# Designing a minibinder against a WbqC family protein

This site on a WbqC family protein from a Pyrinomonadaceae bacterium posed a problem of mixed chemistry. Its aromatic rings lay among charged and polar side chains, many on loops, so a binder had to cover greasy surface without leaving polar groups buried and unpaired. Every structure and outcome here was predicted by computation, and none was measured.

Target sequence: MFRIDEANRVIVSIHQPHFLPWIGYFNKVLQSDAFVWLNYVQYRKNYFQNRTKVKNINEEPLWLTLPVHAKHDMAINQVVIADPRWRIRVCKTIEQCYQKTPYFAECWTALSTEIMQAPDNLDEVNYQTFLVLLRLLNGSHVQVSRVEEIPVTSTDPTERLVEICTYLGASQYIAGRGGHNYLRLEEFKKAKIDVIWQEFEPSKVVYPQLGSTFIPGLSIIDCIFNLGPAKARELIQSAWAPQP

Starting minibinder, 63 residues: MKYSSGYSYDELMKRFFALMNDPDFKEFFENIDIIMKSNEELQKYLKKYGLSYDDFELVLLEV

Initially, the binder's fourth helix lay against the target's Trp22, Tyr47, Phe48 and Trp63. Its first helix met target Arg177, Gly178 and Asn181, while its second helix and the following loop ran past target Lys45 and Asn46. Each round made substitutions in the best design so far.

Round 1. The binder's fourth helix received isoleucine in place of Leu60 and phenylalanine in place of Leu61. Leu60 had rested on target Tyr47 and Phe48, and Leu61 on target Trp22, Phe48 and Gly217. Predicted binding was sharply reduced, and both leucines stayed. No reliable binding arrangement emerged. Altered branching or added bulk may have spoiled the fit, but this round could not separate them.

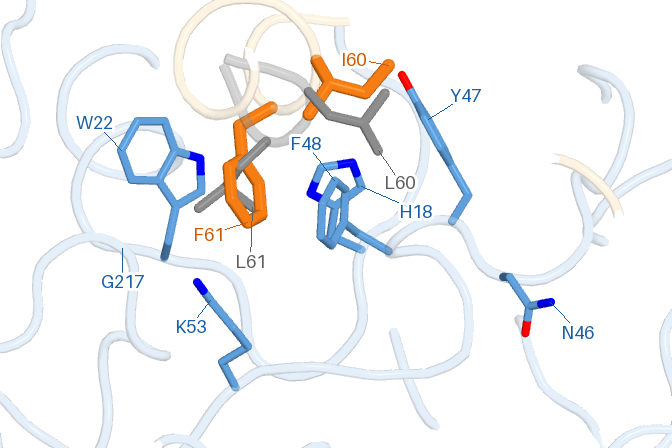
Isoleucine in place of Leu60 and phenylalanine in place of Leu61, with old side chains gray, new ones orange, and target residues including Trp22, Tyr47 and Phe48 blue. The close-ups each come from a single predicted structure, whose polar contacts are dashed; only those that persist from model to model count as bonds in the text.

Round 2. Phenylalanine was tried in place of Ile35, a binder loop residue touching target Asn46. Predicted binding was essentially unchanged, and isoleucine remained. The ring reached target Asn46 and Arg51, and binder Tyr3 and Tyr9 gained contacts, but binder Phe29 left target Asn46 and Tyr47. Gains and losses may have cancelled.

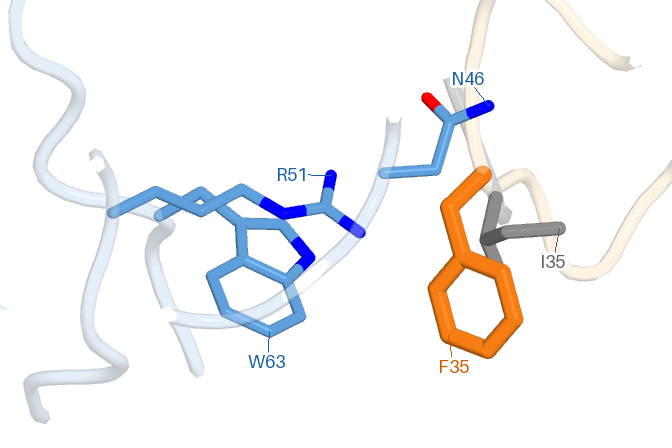
Phenylalanine in place of Ile35, with target Asn46, Arg51 and Trp63.

Round 3. Tyrosine went in place of binder Leu61, which sat against target Trp22, Phe48 and Gly217. The variant underperformed badly in silico and was discarded. It could not be placed on the target with confidence, so contacts offered no explanation, though a rigid ring plausibly exceeded the space available.

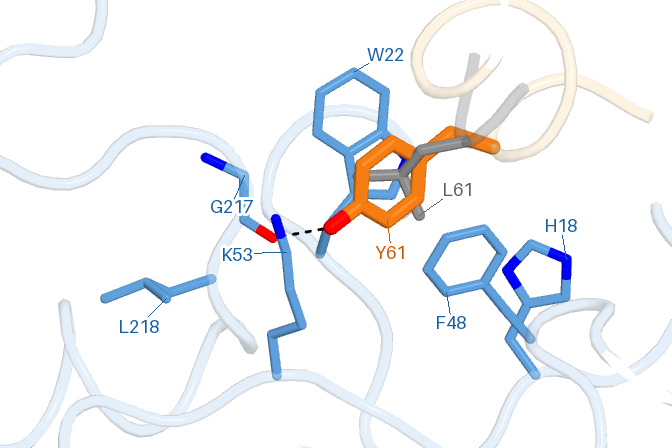
Tyrosine in place of Leu61, with target Trp22, Phe48 and Gly217.

Round 4. The fourth helix took methionine in place of Glu57, which had touched target Trp63 and formed a salt bridge with target Lys53. This was expected to enhance affinity, and the variant became the best design so far. Methionine settled against target Phe48 and the binder shifted, gaining first-helix contacts while its Asp33 lost a salt bridge to target Lys45. A flexible, nonpolar side chain probably suited these aromatic surroundings better than a carboxylate, which is costly to strip of water.

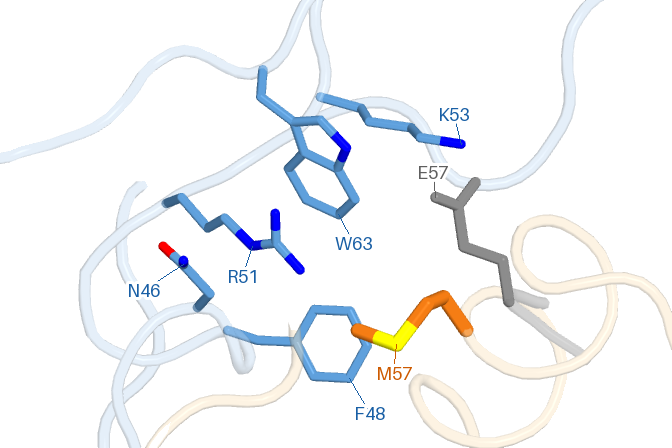
Methionine in place of Glu57, with target Phe48, Lys53 and Trp63.

Round 5. Glycine was put in place of Met36, a binder loop residue that grazed target Asn46. Predicted affinity held level, and methionine stayed. The glycine backbone hydrogen-bonded to Asn46 and the binder shifted, gaining polar contacts with target Arg177, Glu201 and Ser203 but losing contacts at Arg44 and Lys45, apparently an even trade.

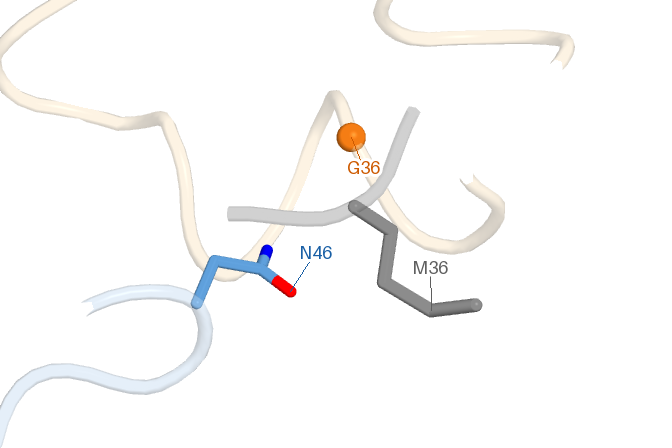
Glycine in place of Met36, with target Asn46.

Round 6. The sole substitution was phenylalanine in place of binder Leu61, the neighbor of target Trp22, Phe48 and Gly217. This design was expected to be a far weaker binder and was dropped. Again no dependable complex was predicted. Since phenylalanine lacks tyrosine's hydroxyl, the ring's size or shape was the likely shared problem, and could have been enough to explain round 1.

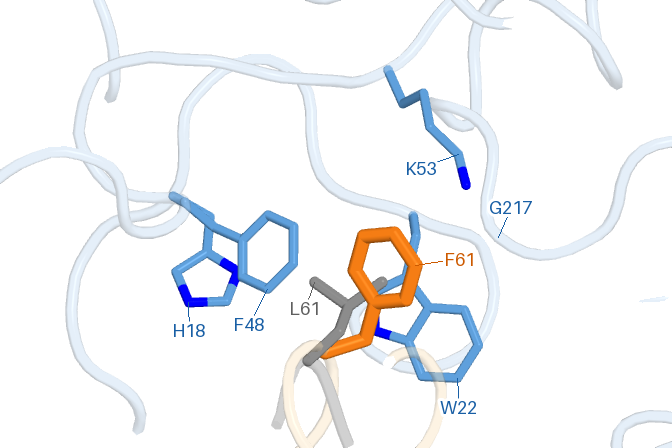
Phenylalanine in place of Leu61, with target Trp22, Phe48 and Gly217.

Round 7. The binder received tryptophan in place of Met13, in the first helix, and glutamine in place of Glu62, in the fourth. Met13 had brushed target Arg177, and Glu62 had leaned on target Trp22. The pair outperformed the best design so far in silico and was carried forward. Tryptophan covered target Arg177 and Gly178, glutamine stayed on Trp22, and binder Tyr9 hydrogen-bonded to the backbone of target Phe200, although some loop contacts were lost. A broad ring against arginine may have helped, as may removing a charge beside Trp22; neither was tested alone.

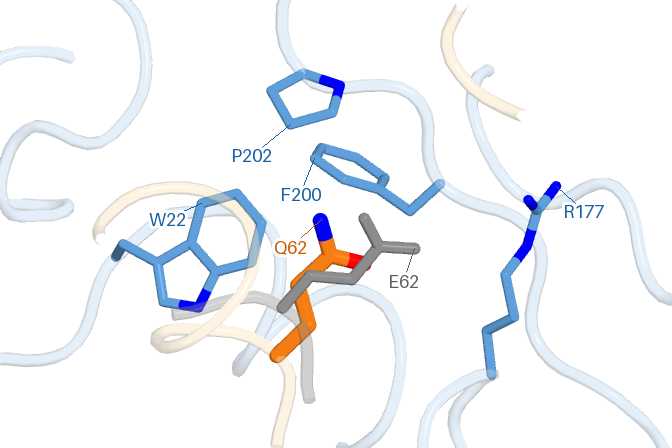
Glutamine in place of Glu62, with target Trp22, Arg177, Phe200 and Pro202.

Round 8. The second helix took aspartate in place of Glu30, which only skimmed target Arg44. Predicted binding was unchanged, so glutamate remained. Aspartate formed a salt bridge with Arg44, perhaps worth little because water competes for such charges.

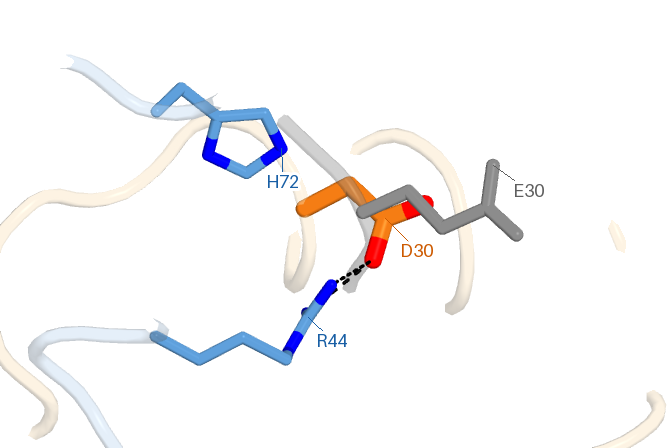
Aspartate in place of Glu30, with target Arg44 and His72.

Round 9. Methionine went in place of Phe29, a second-helix residue then in faint contact with target Arg44 and Tyr47. The variant performed comparably in silico and was set aside. Methionine made no lasting contact, suggesting that the ring had contributed little in this arrangement.

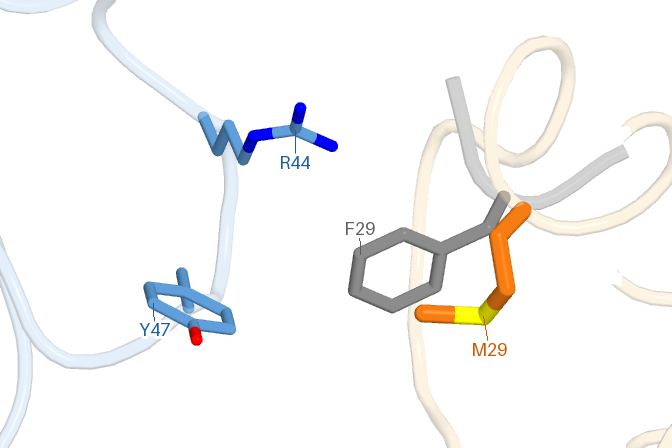
Methionine in place of Phe29, with target Arg44 and Tyr47.

Round 10. Serine was tried in place of Lys2, in the binder's opening loop, which had no consistent target partner. Expected affinity stayed about the same, and lysine was kept. Serine found no partner either, probably because this position lay outside the interface.

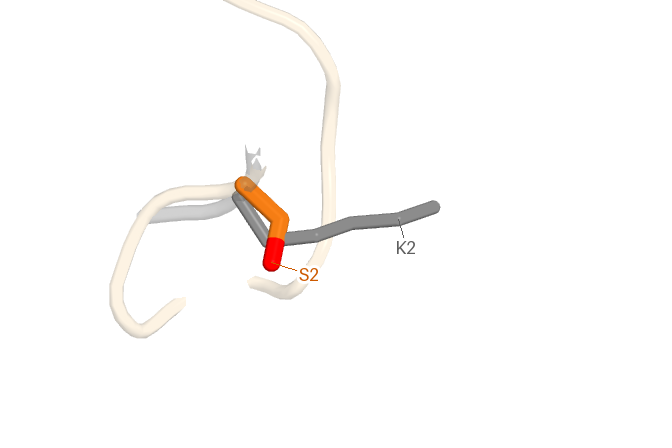
Serine in place of Lys2, with no target residue close enough to draw.

Round 11. Phenylalanine again went in place of binder Ile35, whose backbone now hydrogen-bonded to target Arg51. Predicted binding was improved, giving a new best design so far. The ring nestled among target Asn46, Phe48, Arg51 and Trp63. Binder Asp33 gained a salt bridge to Arg51, and binder Ile34 a backbone hydrogen bond to Asn46. Unlike in round 2, phenylalanine reached the aromatic residues, possibly because the shift that accompanied Met57 had brought them within range.

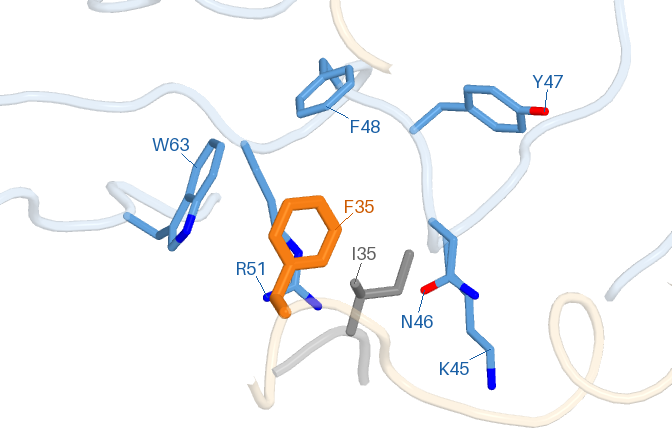
Phenylalanine in place of Ile35, with the old binder overlaid on the new pose beside target Asn46, Phe48, Arg51 and Trp63.

Round 12. The first helix received glutamate in place of Phe17, which lay over target Gly178 and Asn181. Computed binding hardly moved, and phenylalanine stayed. Glutamate hydrogen-bonded to Asn181, perhaps offsetting the lost packing, while binder Tyr9 left target Arg177.

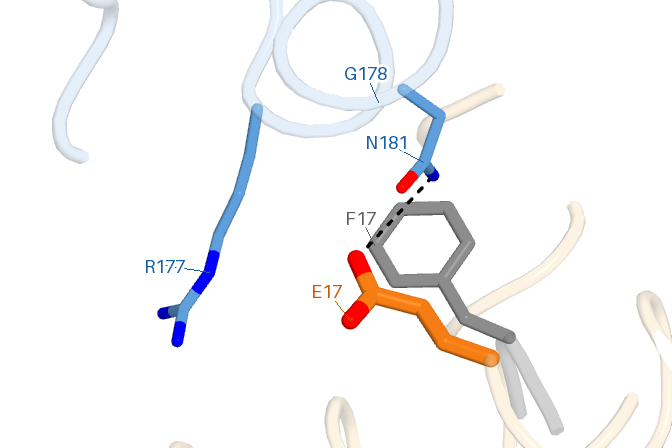
Glutamate in place of Phe17, with target Arg177, Gly178 and Asn181.

Round 13. Phenylalanine was put in place of Tyr3, a binder loop residue that hydrogen-bonded to target Glu201 and touched Ser203. The designs were roughly tied in silico, so tyrosine remained. The new ring lay along target Glu201, Pro202 and Ser203, implying that the hydroxyl was dispensable.

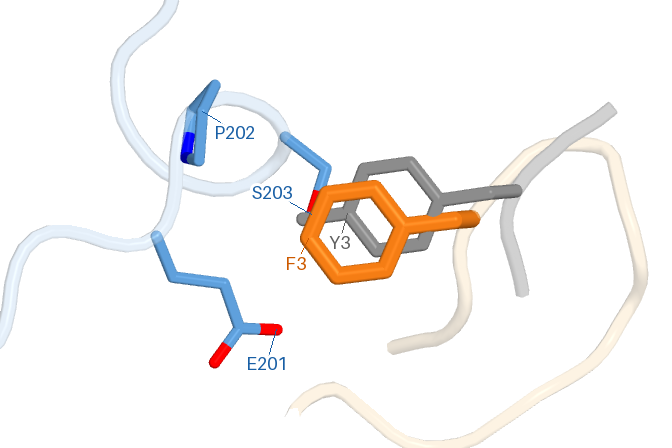
Phenylalanine in place of Tyr3, with target Glu201, Pro202 and Ser203.

Round 14. The binder's ends took serine in place of Lys2 and isoleucine in place of Val63. Lys2 lacked a stable partner, while Val63 grazed target His15, Gln16, Tyr47 and Gly178. Predicted binding was unchanged, and neither was retained. Serine brushed target Ser203 and isoleucine rested on Tyr47, contacts probably too peripheral to matter.

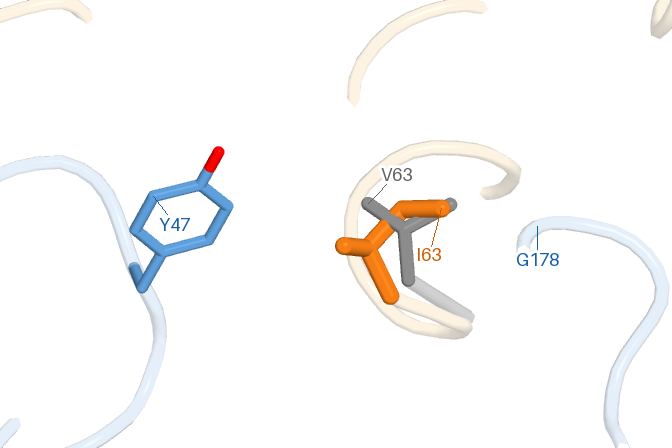
Isoleucine in place of Val63, with target Tyr47 and Gly178.

Round 15. Aspartate was retried in place of binder Glu30, which by now formed a salt bridge with target Arg44. The variant was expected to bind about as strongly and was not adopted. Aspartate lost the bridge and merely skimmed target Lys45. Together with round 8, this suggested that the pairing mattered little.

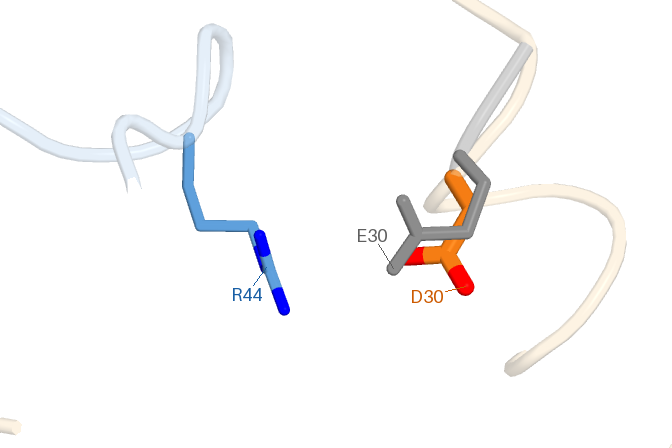
Aspartate in place of Glu30, with target Arg44.

Round 16. Valine went in place of binder Phe17, which covered target Gly178 and Asn181. Modelled affinity was similar, and phenylalanine was kept. Valine held only the Asn181 contact, and binder Tyr9 again left target Arg177. A large ring seemed unnecessary here.

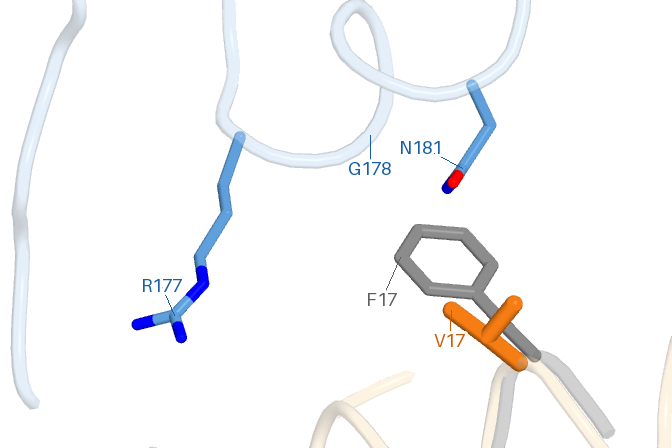
Valine in place of Phe17, with target Arg177, Gly178 and Asn181.

Round 17. Methionine was tried in place of binder Glu30, the salt-bridge partner of target Arg44. Predicted binding was unchanged, and glutamate stayed. Methionine only grazed target Lys45, so even the negative charge appeared optional.

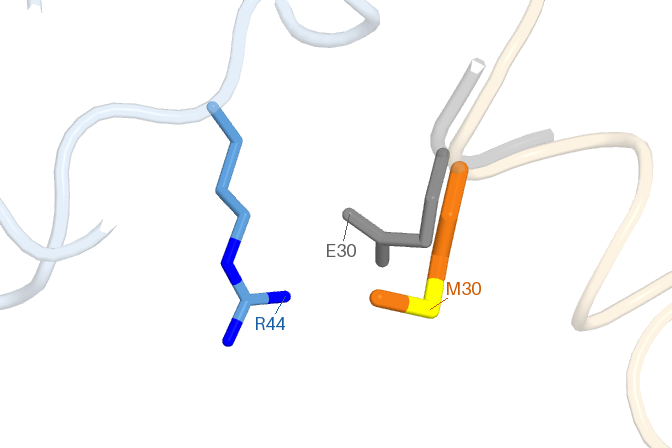
Methionine in place of Glu30, with target Arg44.

The best design overall came from round 11 and far outperformed the start in silico. It carried tryptophan in place of Met13, phenylalanine in place of Ile35, methionine in place of Glu57 and glutamine in place of Glu62.

Final sequence: MKYSSGYSYDELWKRFFALMNDPDFKEFFENIDIFMKSNEELQKYLKKYGLSYDDFMLVLLQV

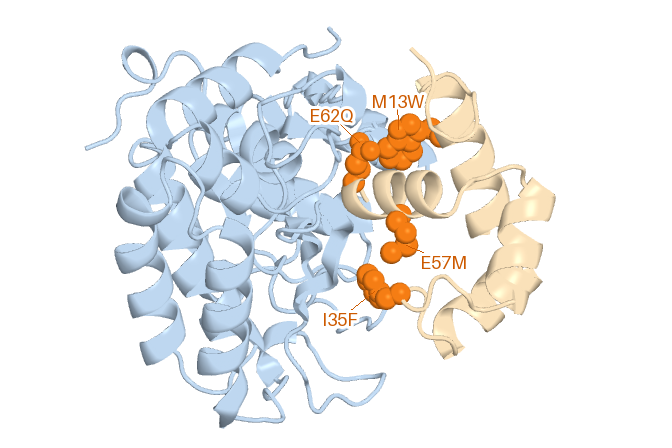
The whole final complex, with the target pale blue, the binder pale orange and side chains that differ from the start as orange spheres.

The predictions favored a binder that fitted nonpolar side chains to the target's aromatic patch. That meant leucine at binder position 61 against target Trp22 and Phe48, methionine at 57 against Phe48 and Trp63, and phenylalanine at 35 reaching those same rings, a benefit seen only after other substitutions. Binder Leu58 and Leu60 extended this surface but were never varied alone. The predictions also favored tryptophan at 13, over target Arg177, together with neutral glutamine at 62, beside target Trp22. In the final model, binder backbone hydrogen bonds held target Asn46, and binder Tyr9 bonded to the backbone of target Phe200.

The clearest thing to avoid was phenylalanine or tyrosine at binder position 61. Binder positions 2, 3, 17, 29, 30, 36 and 63 tolerated the substitutions tried without predicted gain. Overall, the predictions favored well-fitted packing on the aromatic patch over salt bridges to target Arg44 or Lys53.